User: My target is an antibiotic biosynthesis monooxygenase from Actinomycetes: MSVVKINVLSVPEAQGEELEARFAKRAHSVDQAPGFEGFQMLRPTAGTESYYIVTQWDSEESFQAWAAQRTHRGPNESLSKQEGLLEFEIVEFD

The starting binder is this nanobody: EVQLVESGGGLVQPGGSLTLSCAASGFTISDYLMAWYRQAPGKKRELVAFILDDDFPVYMDSVKGRFTISRDNAKNSVYLQMNSLRAEDTAVYYCAALDPFGFVSSWGQGTLVTVSS

Folding the sequences together gives this model.
Amino acid sequence: MSVVKINVLSVPEAQGEELEARFAKRAHSVDQAPGFEGFQMLRPTAGTESYYIVTQWDSEESFQAWAAQRTHRGPNESLSKQEGLLEFEIVEFD
Amino acid sequence: EVQLVESGGGLVQPGGSLTLSCAASGFTISDYLMAWYRQAPGKKRELVAFILDDDFPVYMDSVKGRFTISRDNAKNSVYLQMNSLRAEDTAVYYCAALDPFGFVSSWGQGTLVTVSS
Repeated sequence: MSVVKINVLSVPEAQGEELEARFAKRAHSVDQAPGFEGFQMLRPTAGTESYYIVTQWDSEESFQAWAAQRTHRGPNESLSKQEGLLEFEIVEFD
Repeated sequence: EVQLVESGGGLVQPGGSLTLSCAASGFTISDYLMAWYRQAPGKKRELVAFILDDDFPVYMDSVKGRFTISRDNAKNSVYLQMNSLRAEDTAVYYCAALDPFGFVSSWGQGTLVTVSS
């Protein structure tokens, strides 16, 4: 079941273009992670003032395995302390 | 062992200044996005500022113009200069190392900043 993990970044408008350019350089730095399905950076236009850093993974397990390699907490520690983290499952339709 | 150790917190009057330091060990900060977060009582930990691996800083609106993030890769350290402090800046401040997507890979223990007359 594909999952989506979103990091919500409240970035002042004046810094947005420079941030986008720098995230573009990073877009491929983790392409080889097992189960990684893609990366999108969403620029706010209406309804929010925040950027959304959207990642898609083929499963929760794939995301957790990658996250565990990057965190220095025990395997049961939550990312929920980080404000701006949103977690979704993709609802599939026919 | 990977560690982030914050220092420099304390009690300061409104309008005052503090410099926070974060010393990293067990990994090289130059490969990470480095950030300062803060957590006020009863609130979730919120991003304050982060600095990209090419030293480009990004600030949240609440602190832009008052706070400056910097890093010294040779000392494996990150700094937060806080000027024009306000009561609403009272919080525990955390240093963090972020992966390329902005997820936190390591947290420091936190240092308390109290802004009170």

Where does it sit?

Reply: Its CDR3 lies against the target's strands around Asn7 and Ile53 and beside a loop carrying Arg70 and His72. CDR2 faces the target helix bearing Arg22 and Arg26, while framework residues meet target Gln82. Numbering is sequential along each chain, not an antibody scheme. None of these binders has been made or assayed, so all structures and outcomes are predictions.

User: What does G102Y do?

Reply: It is predicted to strengthen binding, and this variant becomes the reference, the design on which further mutations are made and judged. Binder Gly102 offers only backbone hydrogen bonds, to target Asn7 and Gln82. Tyrosine keeps both and adds a ring against target Leu9, Leu19, Phe23 and Ile53, probably filling a hydrophobic space that glycine leaves empty.

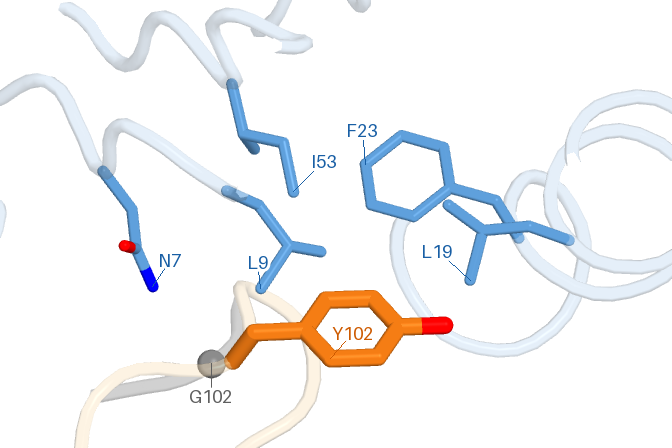
Close-up of G102Y, with the old residue gray, the new side chain orange, and target Asn7, Leu9, Leu19, Phe23 and Ile53 blue. The close-ups each come from a single predicted structure, whose polar contacts are dashed; the text counts only contacts that most of the models share.

User: And D31Y, in CDR1?

Reply: That scores below the reference and is dropped. In the reference, the backbone of binder Asp31 hydrogen-bonds to target Arg26, whereas tyrosine only grazes that arginine. The bulky ring may keep the backbone from approaching.

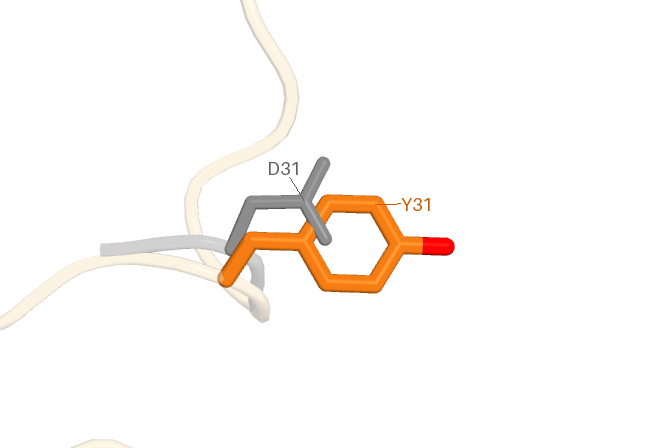
Close-up of D31Y, with no target residue near enough to be drawn.

User: How does S105A fare?

Reply: The modelled interface improves, and alanine is kept. Binder Ser105, in CDR3, rests on target Arg70 and shares a backbone hydrogen bond with His72. Alanine merely brushes target Arg70 and Thr71, although binder Pro100 now reaches Arg70. These contacts do not clearly explain the gain.

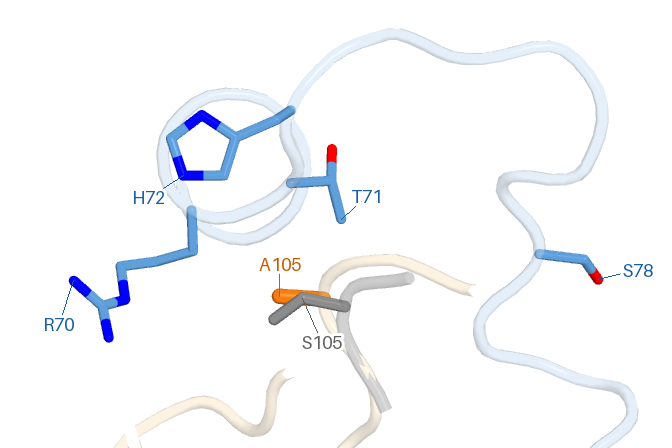
Close-up of S105A with target Arg70, Thr71, His72 and Ser78.

User: What about P100Q, in the same loop?

Reply: The variant is predicted to bind worse, so proline stays. Glutamine preserves proline's packing against target Arg26 and Val30 and adds hydrogen bonds to Ser29 and Arg70, while binder Asp53 loses its packing against Arg26. The new bonds bring no net benefit in this setting.

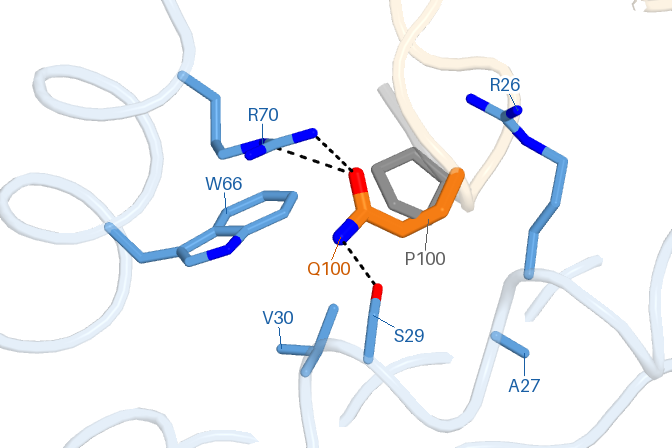
Close-up of P100Q with target Arg26, Ser29, Val30 and Arg70.

User: What happens with L52D in CDR2?

Reply: It is predicted to weaken binding and is set aside. Binder Leu52 lies against target Leu19 and Arg22; aspartate instead forms salt bridges with Arg22 and Arg26. Binder Asp31, Asp53 and Asp54 lose contacts with those arginines, which may offset the charge pairing here.

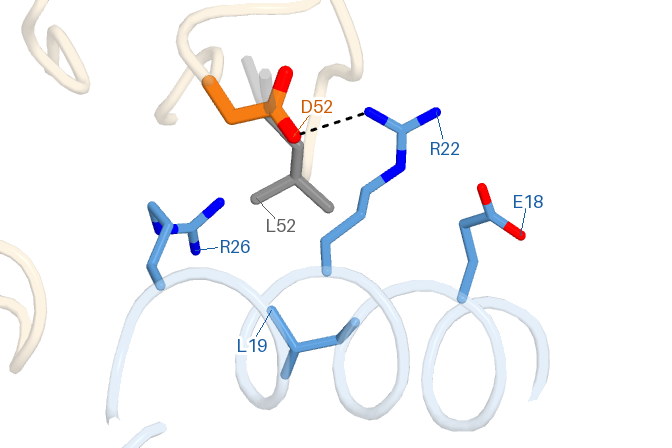
Close-up of L52D with target Glu18, Leu19, Arg22 and Arg26.

User: And S106G, at the end of CDR3?

Reply: The modelled interface deteriorates, so serine remains. Both residues only skim target His72, with glycine also brushing Arg73. Binder Asp31 loses its bond to target Arg26, but the local contacts offer little explanation.

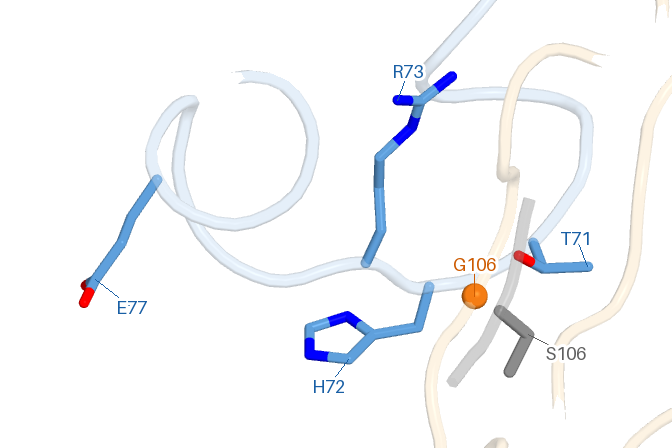
Close-up of S106G with target Thr71, His72, Arg73 and Glu77.

User: How does A105N compare?

Reply: It scores below the reference, which stands. Asparagine presses more closely than alanine on target Arg70 and Thr71, but binder Pro100 loses Arg70, and binder Asp31 and Asp53 lose contacts with target Arg26. The larger side chain may shift how the loops sit.

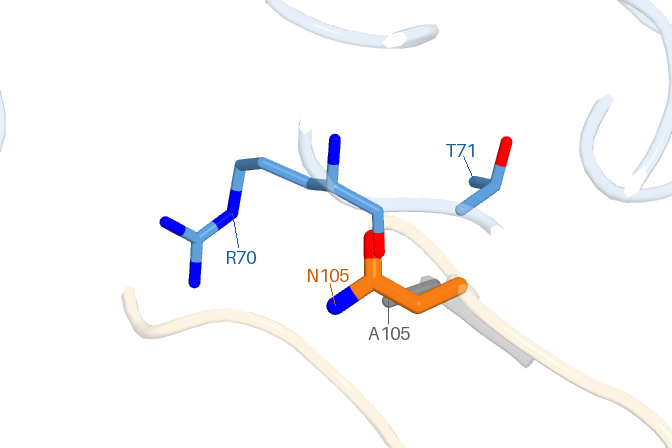
Close-up of A105N with target Arg70 and Thr71.

User: What comes of Y32I + Y59F + F101M + A105V?

Reply: This variant is predicted to bind far worse, and none of it is kept. Binder Phe101 occupies a largely hydrophobic pocket, where methionine retains several contacts but misses the rings of target Phe36 and Trp66. In the binder, Ile32 has no lasting contact, Phe59 keeps the backbone bond to target Gln15, and Val105 leans on target Arg70. Lost aromatic packing is a plausible cause, though no mutation is isolated.

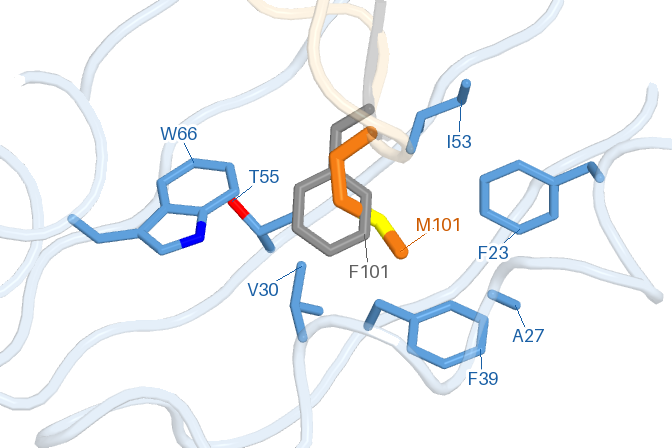
Close-up of F101M with target Phe23, Val30, Phe39, Ile53, Thr55 and Trp66.

User: What about A105D?

Reply: Predicted binding weakens, and alanine stays. Where alanine makes only light contact, aspartate forms a salt bridge with target Arg70 and a backbone hydrogen bond to Thr71. The contacts look favorable and do not account for the result; stripping water from the carboxylate may cost more than they return.

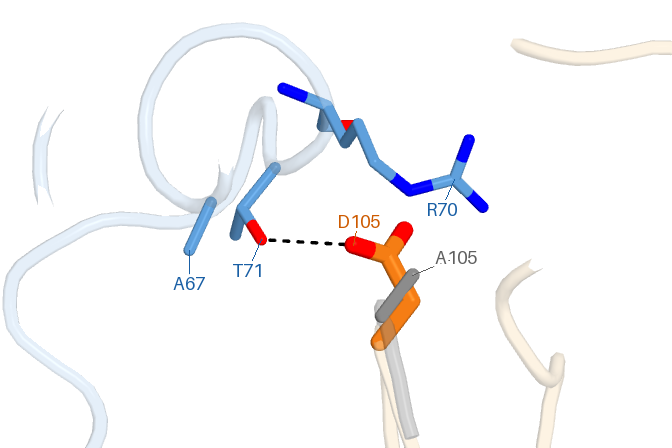
Close-up of A105D with target Ala67, Arg70 and Thr71.

User: And D99E, also in CDR3?

Reply: It scores far below the reference and is discarded. Binder Asp99 sits against target Trp66, whereas glutamate lies against Arg70. Binder Asp31, Asp53 and Pro100 all lose contacts with target Arg26. Since the charge is unchanged, the extra length probably disturbs the fit.

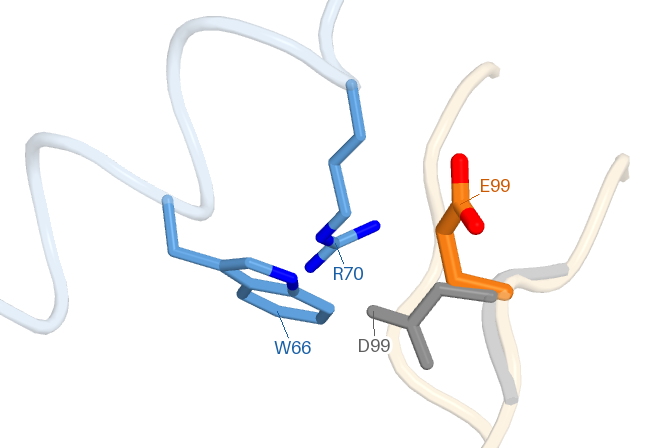
Close-up of D99E with target Trp66 and Arg70.

User: What does A105H do?

Reply: The modelled interface deteriorates sharply, leaving the reference unchanged. Histidine engages target Arg70 and Thr71 more fully than alanine and hydrogen-bonds to Arg70 and Ser78, while binder Asp31 loses its bond to target Arg26. Serine, asparagine, aspartate and histidine all trail alanine, suggesting that this position suits a small nonpolar side chain.

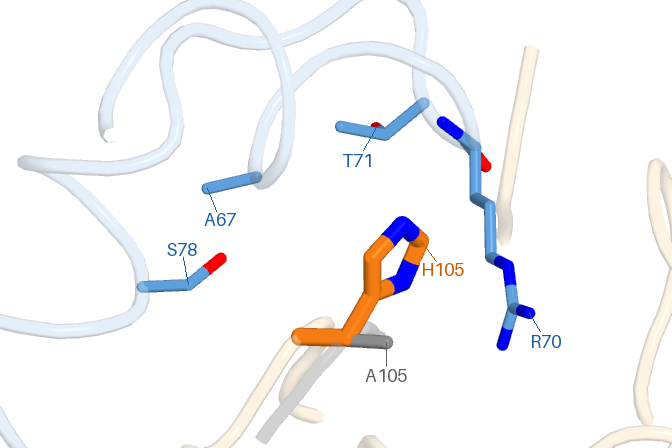
Close-up of A105H with target Ala67, Arg70, Thr71 and Ser78.

User: How about V104L, next door?

Reply: It is predicted to weaken binding greatly, so valine is retained. Leucine keeps valine's packing and backbone bond with target Gln82 and adds a backbone bond to Arg73. However, binder Asp31, Leu33 and Asp53 lose contacts with target Arg26. The added bulk may tilt the binder away from that helix.

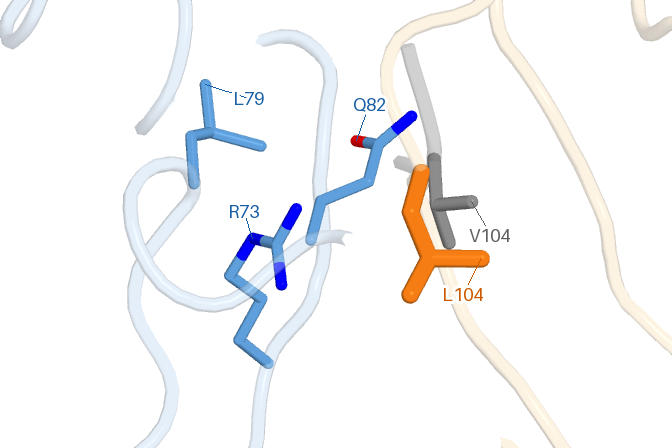
Close-up of V104L with target Arg73, Leu79 and Gln82.

User: What is the result of Y32K + D54Y + Y102L + F103Q?

Reply: It scores far below the reference and is not carried forward. The binder cannot be placed reliably, so its new contacts are unknown. In the reference, binder Asp54 pairs with target Arg22, binder Tyr102 fills the patch around target Leu9, and binder Phe103 covers target Lys5, Ile6, Asn7, Leu79 and Leu85. Removing both CDR3 rings could be costly, but the mutations' effects cannot be separated.

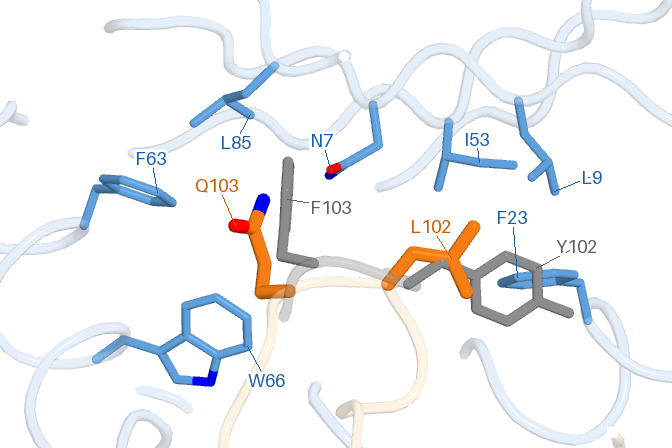
Close-up of Y102L + F103Q with target Asn7, Leu9, Phe23, Ile53, Trp66 and Leu85.

User: And Y32V + L52D + P57N + P100Q?

Reply: This variant is predicted to bind better and becomes the reference. Binder Val32 settles on target His72, where tyrosine only grazes Arg26 and Arg70. Binder Asp52 forms a salt bridge with target Arg22, the backbone of binder Asn57 bonds to target Gln15, and binder Gln100 bonds to target Ser29. Binder Asp99 also gains a salt bridge with target Arg70. L52D and P100Q each score lower alone, so context appears to matter, though which mutation drives the gain is unresolved.

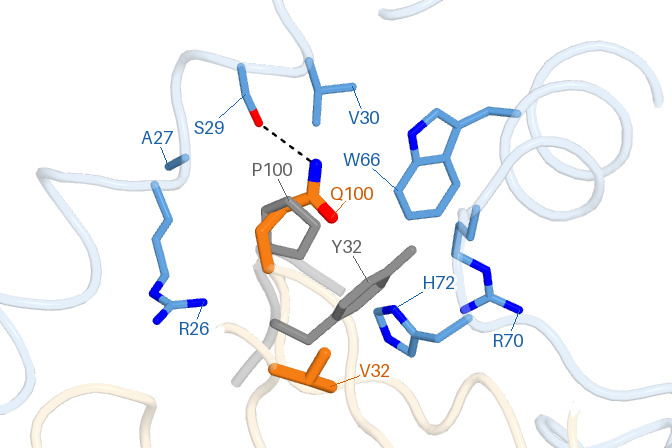
Close-up of Y32V + P100Q with target Arg26, Ser29, Val30, Arg70 and His72.

User: How does D99W fare?

Reply: It is predicted to bind worse, and aspartate stays. Tryptophan still touches target Trp66 and Arg70 but cannot form the salt bridge. Binder Tyr102 also loses its bond to target Asn7 and its contact with Leu19. As with glutamate, a larger residue seems to unsettle CDR3.

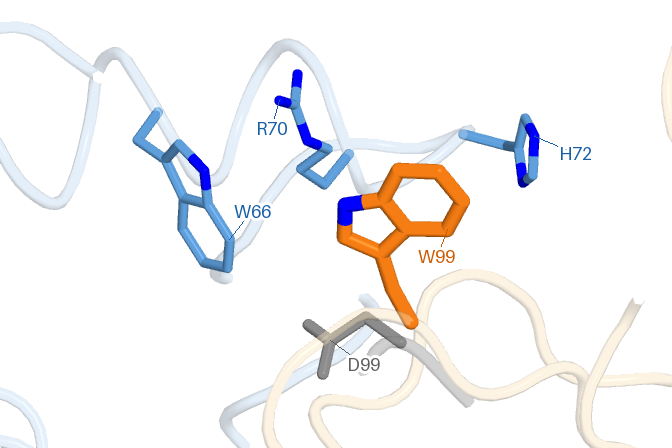
Close-up of D99W with target Trp66, Arg70 and His72.

User: What about D31G?

Reply: The modelled interface improves, and glycine is adopted. Binder Asp31 only brushes target Arg26 in this reference, while glycine restores the backbone hydrogen bond, although binder Asp53 loses its salt bridge to that arginine. Having no side chain may ease the backbone's approach, consistent with tyrosine's poorer showing.

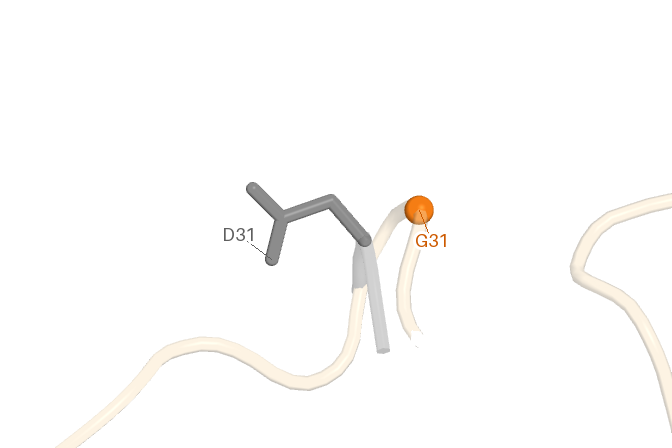
Close-up of D31G, with no target residue close enough to appear.

User: Which design is best overall?

Reply: The one carrying D31G + Y32V + L52D + P57N + P100Q + G102Y + S105A. It scores far above the start, with a confidently predicted interface. Its sequence is: EVQLVESGGGLVQPGGSLTLSCAASGFTISGVLMAWYRQAPGKKRELVAFIDDDDFNVYMDSVKGRFTISRDNAKNSVYLQMNSLRAEDTAVYYCAALDQFYFVASWGQGTLVTVSS

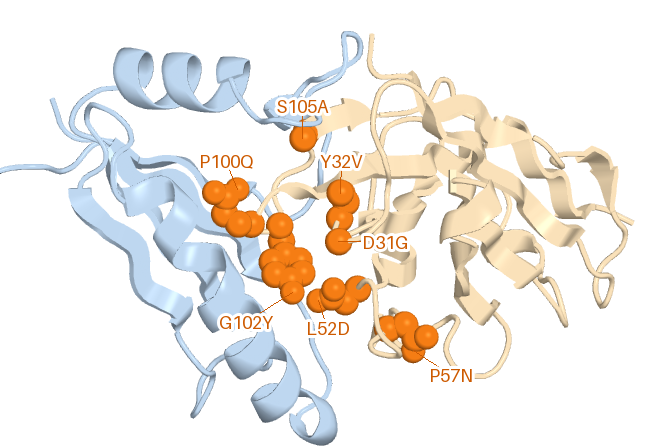
The whole final complex, with the target pale blue, the binder pale orange and side chains that differ from the start as orange spheres.

User: What does this target want from a binder?

Reply: The predictions favor an aromatic CDR3 core. Binder Phe101, Tyr102 and Phe103 cover the target's hydrophobic surface, with backbone bonds from the first two to target Asn7; only Tyr102's benefit is shown in isolation. Around that core, they favor compact binder residues: Asp99 paired with target Arg70, Val104 on target Gln82, and Ala105 and Ser106 beside target His72.

Toward the target's arginine-bearing helix, they favor binder Gly31, whose backbone meets target Arg26. Acidic Asp52 and polar Gln100 in the binder are supported only together with its Val32 and Asn57.

They disfavor larger side chains at binder positions 31, 99, 104 and 105, glycine at 106, and combinations that remove the core's rings. An added hydrogen bond or salt bridge often fails to improve predicted binding, particularly when contacts with target Arg26 are lost along the way.